# Side-chain replacements in a minibinder against an HdeA/HdeB family protein

The starting design is a 64-residue helical minibinder that has no reliably defined position on its target, an HdeA/HdeB family protein from Rivihabitans pingtungensis. All complexes described here are computed models, and the binding outcomes are predictions drawn from them rather than measurements.

Target sequence: MNVRLCAPLLAALSLSPLALADTPAQRCQDLLESGMRMAGWEQHCQFNAGVAPALRAAYMQAGCPGIIKDDTVDRTVRQLDAELNGQIQRAGSEAAFCTAVRPAYEDIVGAMPRGR

Starting design: MSRLERIKALVREAAARVPGRPLTEDEIEELARAMLELAEAAGGELTVEELEVWLRHWRGFRPR

Predicted starting complex, target first:
């Protein structure tokens, strides 16, 4: 009796198309962008709650370096550097930028797990 | 020799191969602990070449 060979072929793969919204690549890109953005805020504003290190650890623990290509990392770094520089310029100074984003940073810290 | 200490040795070897500033001992510890968790979950051993890739990504989360 080989009935078990038919079970893996059944609808399990047919039901999976809806999971594409949360693919490992999408999650890894989100961790990369969020972590790099927080690294920039922490460096320029002397924020030290450890948001960027936590996101970096999550990125590594999810195996994202095996999923995200080096070219994508380089492109993302350049994009986020340009974003930060533009934000500082529009704020008029680094100090003005840091004052403006501190409430958002504090909200992010409040949403983090407290596993230090 | 613990698995963590073996991974830290691999991190130091990979760091010698990849351009960038020297890692501090705290950074080596942080990266090695993340790699240990991954290796335990995957049930395998990390190579120096894999750690070179991971180190290039890890450095992307630090300001240049």
């Amino acid at each position: 009796m080989n009935v078990r060979l038919c079970a893996p072929l059944l609808a399990a793969l047919s039901l999976s198309p809806l999971a594409l919204a949360d693919t490992p690549a999408q999650r890894c890109q989100d961790l990369l962008e969020s972590g790099m953005r927080m690294a920039g805020w922490e460096q320029h504003c002397q924020f030290n709650a450890g948001v960027a290190p936590a996101l970096r650890a999550a990125y590594m623990q999810a195996g994202c370096p095996g999923i995200i290509k080096d070219d994508t990392v380089d492109r993302t770094v350049r994009q986020l550097d340009a974003e930060l520089n533009g934000q500082i310029q529009r704020a008029g100074s680094e100090a003005a930028f840091c004052t403006a984003v501190r409430p958002a940073y504090e909200d992010i810290v409040g949403a983090m797990p407290r596993g230090r | 020799m613990s698995r963590l200490e073996r991974i830290k040795a691999l991190v130091r070897e990979a760091a010698a191969r990849v351009p960038g500033r020297p890692l501090t001992e705290d950074e080596i510890e942080e990266l090695a602990r993340a790699m240990l968790e991954l290796a335990e979950a995957a049930g395998g051993e990390l190579t120096v070449e894999e750690l070179e890739v991971w180190l290039r990504h890890w450095r992307g989360f630090r300001p240049r």

Each round alters the binder and is compared with the baseline, the best design up to that point.

Round 1. In silico, the L36D variant's affinity is on par with the baseline. The new Asp36, in helix 2, makes no lasting contact with the target, and the starting design is retained.

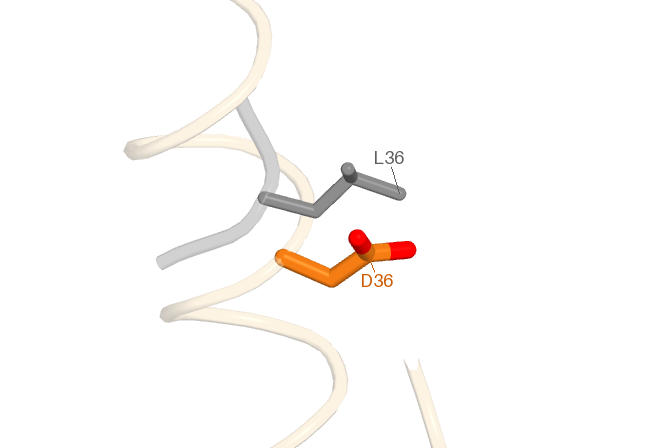
L36D, with the old side chain gray and the new one orange; target residues, blue in close-ups, are too distant to appear. Here and below, any dashes link polar atoms that lie close in one sampled model; the text counts only contacts that most of the models share.

Round 2. E30Y is expected to weaken binding. It exchanges a negative charge in helix 2 for an aromatic ring. Neither version can be placed reliably on the target, so contacts offer no explanation. Glu30 stays.

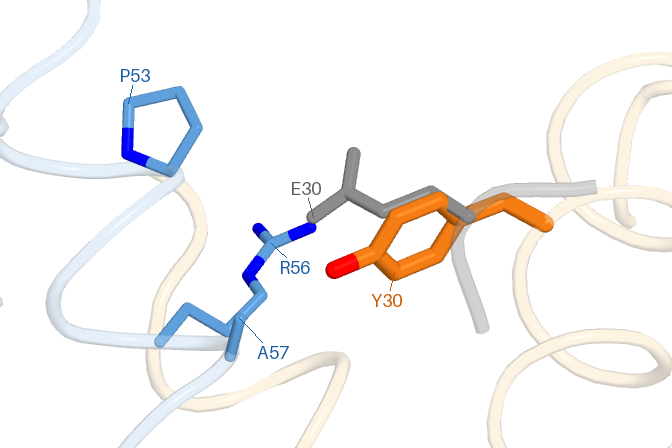
E30Y with target Pro53, Arg56 and Ala57.

Round 3. Relative to the baseline, A34P makes the predicted interaction stronger. The binder now takes a defined position, with Pro34 in helix 2 grazing target Met60 and Gln61. Contact this light suggests that proline's rigid ring may act partly by shaping the backbone. A34P is carried forward.

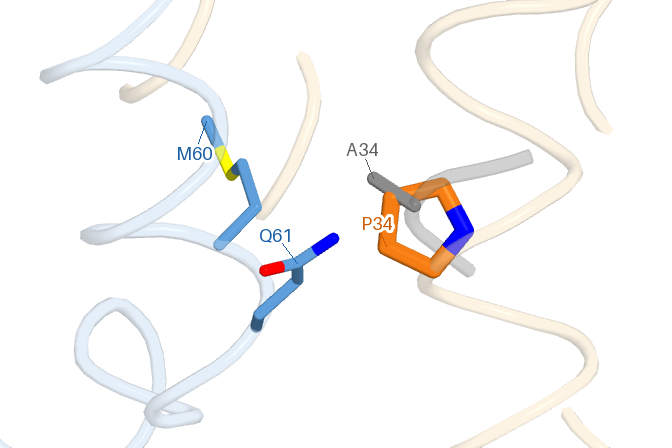
A34P with target Met60 and Gln61.

Round 4. For this binder, R21P with L38Y helps predicted binding. Loop position 21 makes no persistent target contact as either residue. In helix 2, Leu38 only brushes target Met60, Gln61 and Gly63, whereas Tyr38 rests against Gln61, Ala62 and Gly63. Binder Pro34 also gains contact with target Ala57. The broad ring plausibly covers this helix end better, although the two replacements are not tested separately. Both enter the baseline.

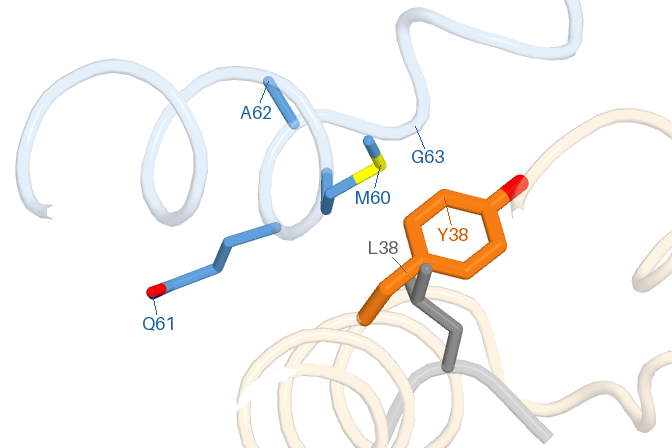
L38Y with target Met60, Gln61, Ala62 and Gly63.

Round 5. The E37A variant's computed affinity declines relative to the baseline. Glu37, in helix 2, both lies against target Gln61 and hydrogen-bonds to it. Alanine keeps the packing but has no polar group, so the lost bond is the likely cost. Glu37 is retained.

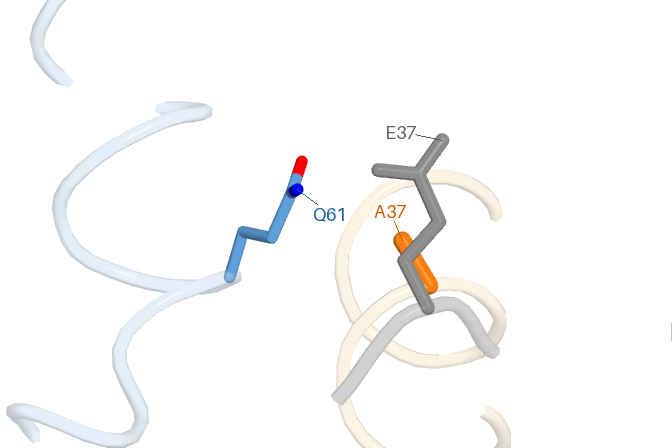
E37A with target Gln61.

Round 6. Y38S is expected to reduce binding. Where Tyr38 covers target Gln61, Ala62 and Gly63, serine just reaches Gly63, and binder Glu37 loses its packing against Gln61. Serine appears too small for this surface, and Tyr38 stays.

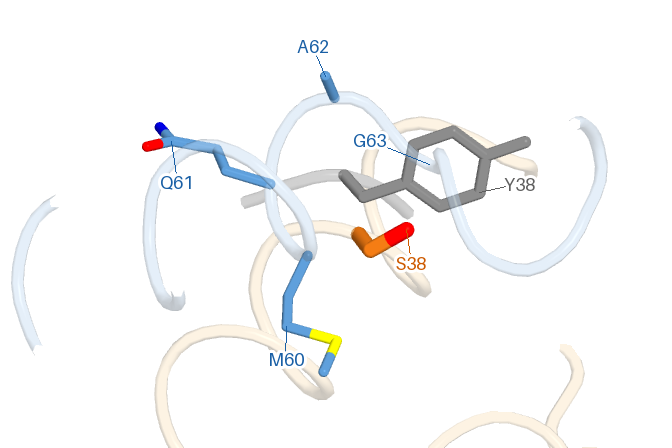
Y38S with target Met60, Gln61, Ala62 and Gly63.

Round 7. Compared with the baseline, F61K makes the modeled interaction far weaker. Phe61, in helix 3, nestles among target Leu32, Gly35, Met36, Arg56 and Tyr59. With lysine, the binder has no dependable placement, probably because a flexible, charged chain suits this largely nonpolar pocket poorly. Phe61 is kept.

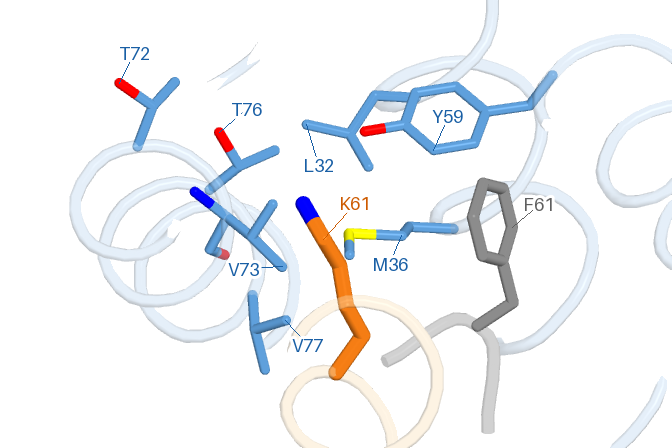
F61K overlaid on the baseline complex, with target residues including Leu32, Met36 and Tyr59.

Round 8. In this binder, F61I greatly hinders predicted binding. The arrangement that seats Phe61 in its pocket gives way to an uncertain one, and the variant is dropped. Hydrophobicity alone seems insufficient, as the shorter, branched isoleucine probably cannot fill the space of a flat ring.

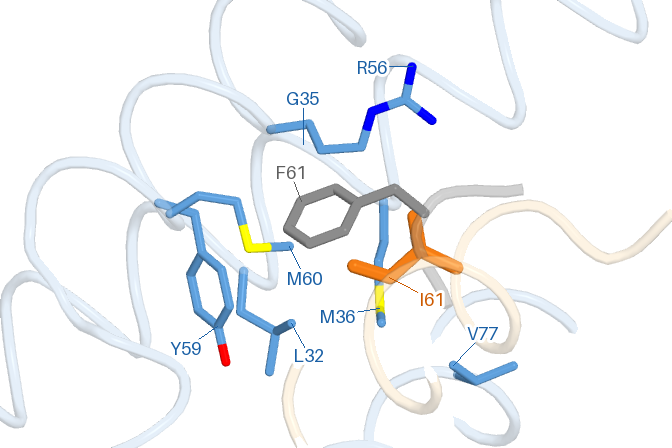
F61I overlaid on the baseline complex, with target residues including Leu32, Gly35, Met36, Arg56 and Tyr59.

Round 9. In silico, the L36E variant's affinity falls below the baseline. Neither leucine nor glutamate engages the target steadily here, so the contacts do not explain the decline, or why aspartate is tolerated in the starting design. Leu36 remains.

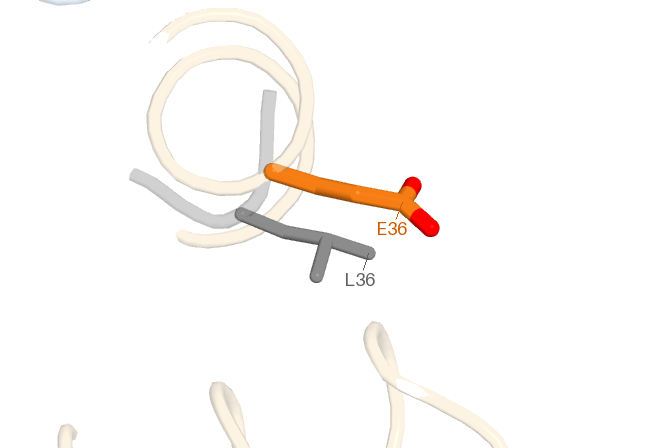
L36E, with no target residue near enough to draw.

Round 10. E37L with Y38A is expected to weaken binding. Neither new residue holds a target contact, so the hydrogen bond to target Gln61 and the packing across Gln61, Ala62 and Gly63 disappear. Binder Pro34 also loses target Ala57. The result agrees with rounds 5 and 6, but cannot be divided between the replacements. Neither is kept.

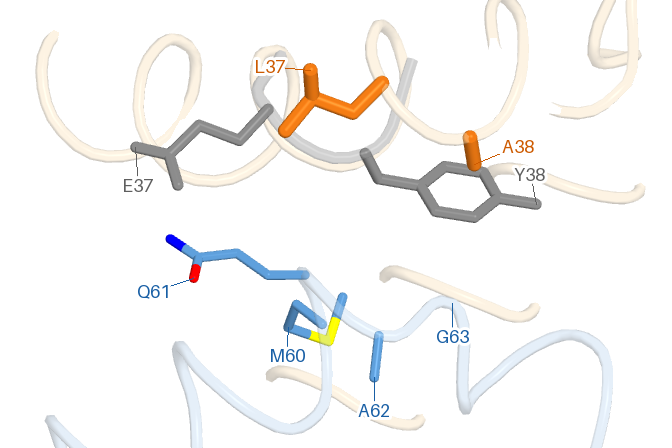
E37L and Y38A with target Met60, Gln61, Ala62 and Gly63.

Round 11. Relative to the baseline, P34H with H57M makes the predicted interaction much weaker. Binder Pro34 lies against target Ala57, Met60 and Gln61. Binder His57, in helix 3, hydrogen-bonds to target Tyr59 and Asp70 while fitting among Tyr59, Pro65, Ile68 and Val73. The variant has no settled position, and either replacement could be responsible. Both are discarded.

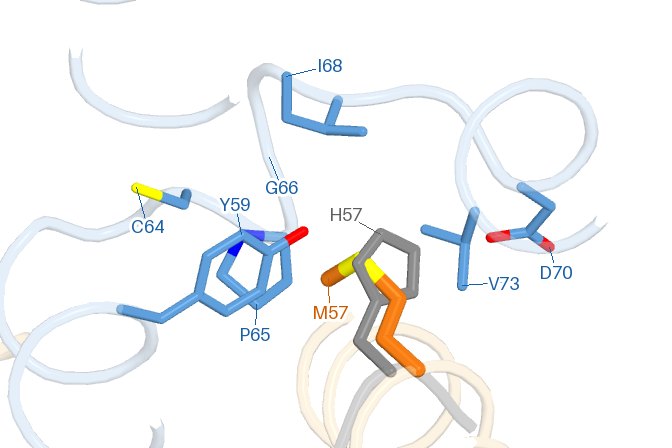
H57M overlaid on the baseline complex, with target residues including Tyr59, Pro65, Ile68, Asp70 and Val73.

Round 12. For this binder, P63Y is predicted to be binding-neutral. Pro63, in the terminal loop, touches target Ala39 and Gln43, while tyrosine leans on target Arg56 instead. One contact may compensate for the others. The baseline keeps Pro63.

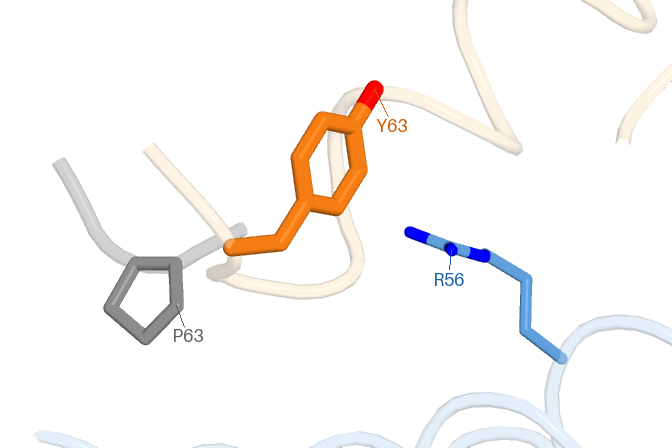
P63Y with target Arg56, the earlier binder overlaid on the variant's position.

Round 13. The H57Q variant's computed affinity is lower than the baseline's. Glutamine preserves the hydrogen bonds to target Tyr59 and Asp70 and adds others to the backbone of Pro65 and Ile68. It still packs against target Pro65 and Val73, but no longer against Tyr59 and Ile68. The extra bonds apparently do not make up for the ring's fit, and His57 stays.

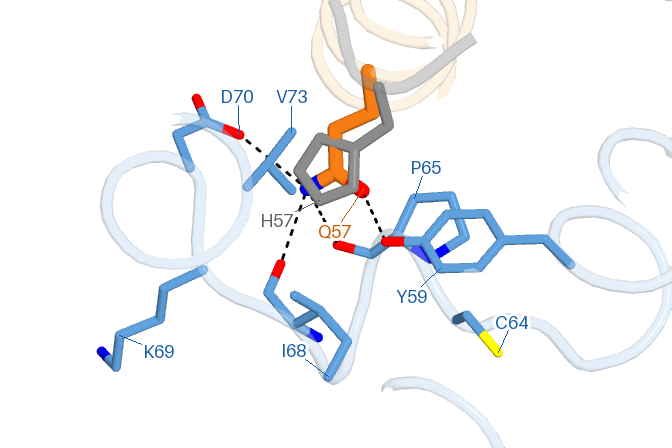
H57Q with target residues including Tyr59, Pro65, Ile68, Asp70 and Val73.

Round 14. H57L is expected to weaken binding severely. Leucine cannot reproduce histidine's hydrogen bonds to target Tyr59 and Asp70, and the binder's placement becomes uncertain. The milder loss with glutamine suggests that polar bonding matters here alongside shape. The baseline is unchanged.

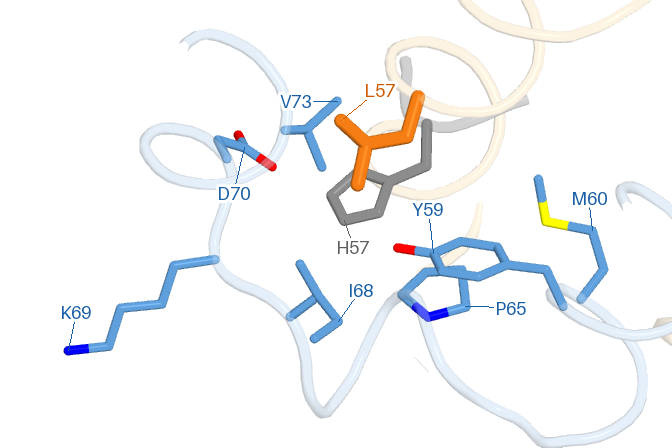
H57L overlaid on the baseline complex, with target residues including Tyr59, Pro65, Ile68, Asp70 and Val73.

Round 15. Against the baseline, W58Y makes the modeled interaction weaker. Like Trp58 in helix 3, tyrosine lies on target Arg56 and Met60, and it adds a hydrogen bond to that arginine. However, binder Glu37 loses packing against target Gln61, and binder Tyr38 against Gln61 and Ala62. The smaller ring may alter how helix 2 sits. Trp58 is retained.

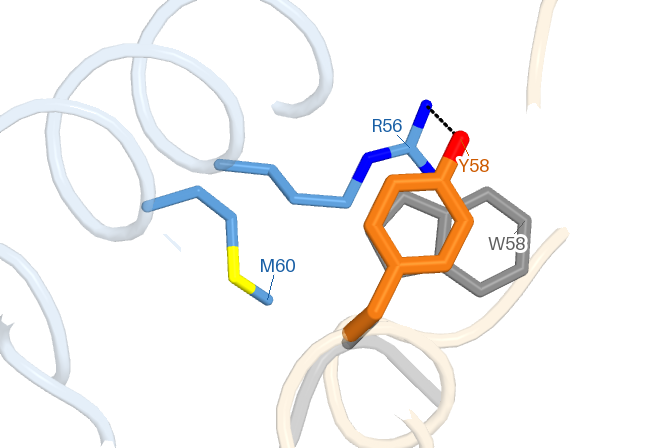
W58Y with target Arg56 and Met60.

Round 16. For this binder, F61S strongly hinders predicted binding. Small, polar serine presumably leaves the pocket around target Leu32, Met36 and Tyr59 unfilled, and no well-defined complex emerges. As with lysine and isoleucine, the result points to a need for the ring. Phe61 stays.

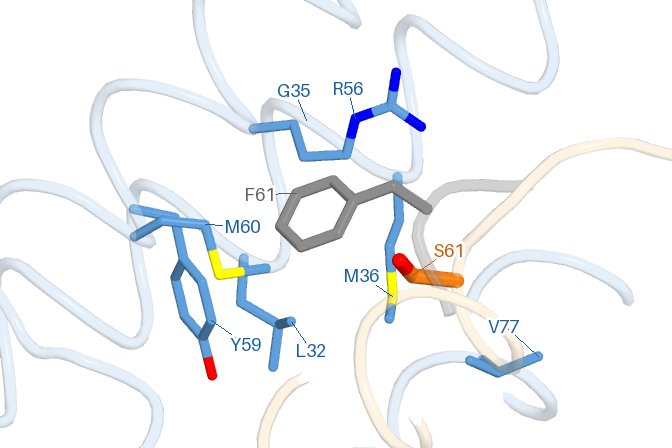
F61S overlaid on the baseline complex, with target residues including Leu32, Gly35, Met36, Arg56 and Tyr59.

Round 17. In silico, the W54A variant's affinity improves greatly over the baseline. Trp54, in helix 3, contacts target Met60, Gly63 and Pro65, while alanine keeps only Pro65. Binder Leu31 and Met35 now reach target Met60, although binder Tyr38 loses target Ala62. The bulky indole probably acts as a wedge, and its removal lets helix 2 close onto the target's methionine. W54A is carried forward.

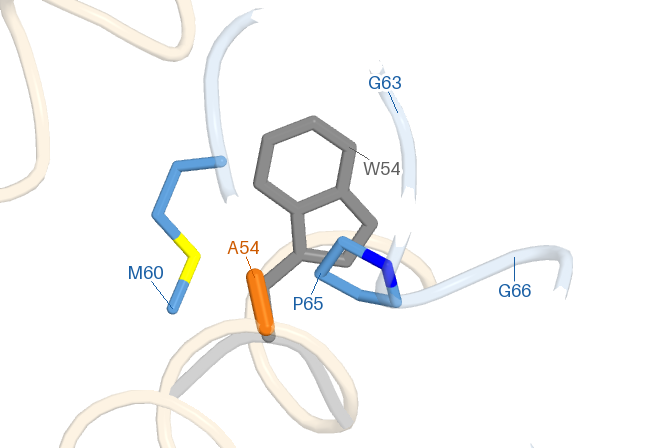
W54A with target Met60, Gly63, Pro65 and Gly66.

The best design overall combines R21P, A34P, L38Y and W54A. It has a confidently modeled interface and is predicted to bind far better than the start.

Final design: MSRLERIKALVREAAARVPGPPLTEDEIEELARPMLEYAEAAGGELTVEELEVALRHWRGFRPR

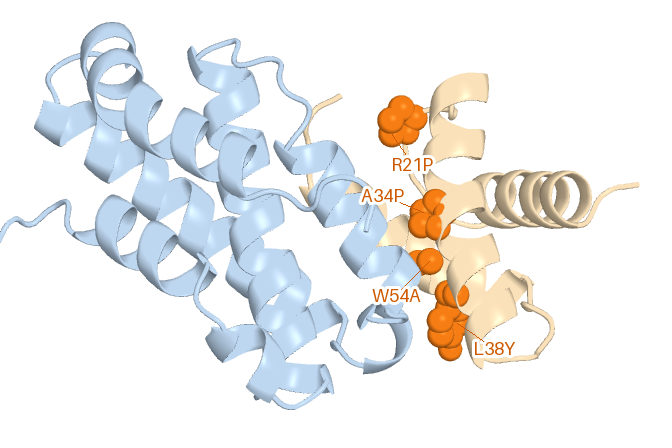
The final complex, with the target pale blue, the binder pale orange and side chains that differ from the start as orange spheres.

The predictions favor a binder anchored through helix 3. Position 61 prefers phenylalanine in the pocket lined by target Leu32, Gly35, Met36, Arg56 and Tyr59. Position 57 prefers histidine, which combines ring packing with hydrogen bonds to target Tyr59 and Asp70. Tryptophan is favored over tyrosine at 58. A small alanine at 54, joining binder Val53 against target Pro65, appears to leave room for the binder's nonpolar Leu31 and Met35 to meet target Met60.

Along helix 2, the models favor proline at 34, a hydrogen-bonding glutamate at 37 and a broad tyrosine ring at 38, all against target Gln61. Salt bridges join binder Glu30 to target Arg56 and binder Arg56 to target Asp70, although the latter pair is untested. The predictions argue against bulk at binder position 54, small residues at 38, nonpolar replacements at 37 or 57, loss of the ring at 61, and extra hydrogen bonds gained at the expense of packing.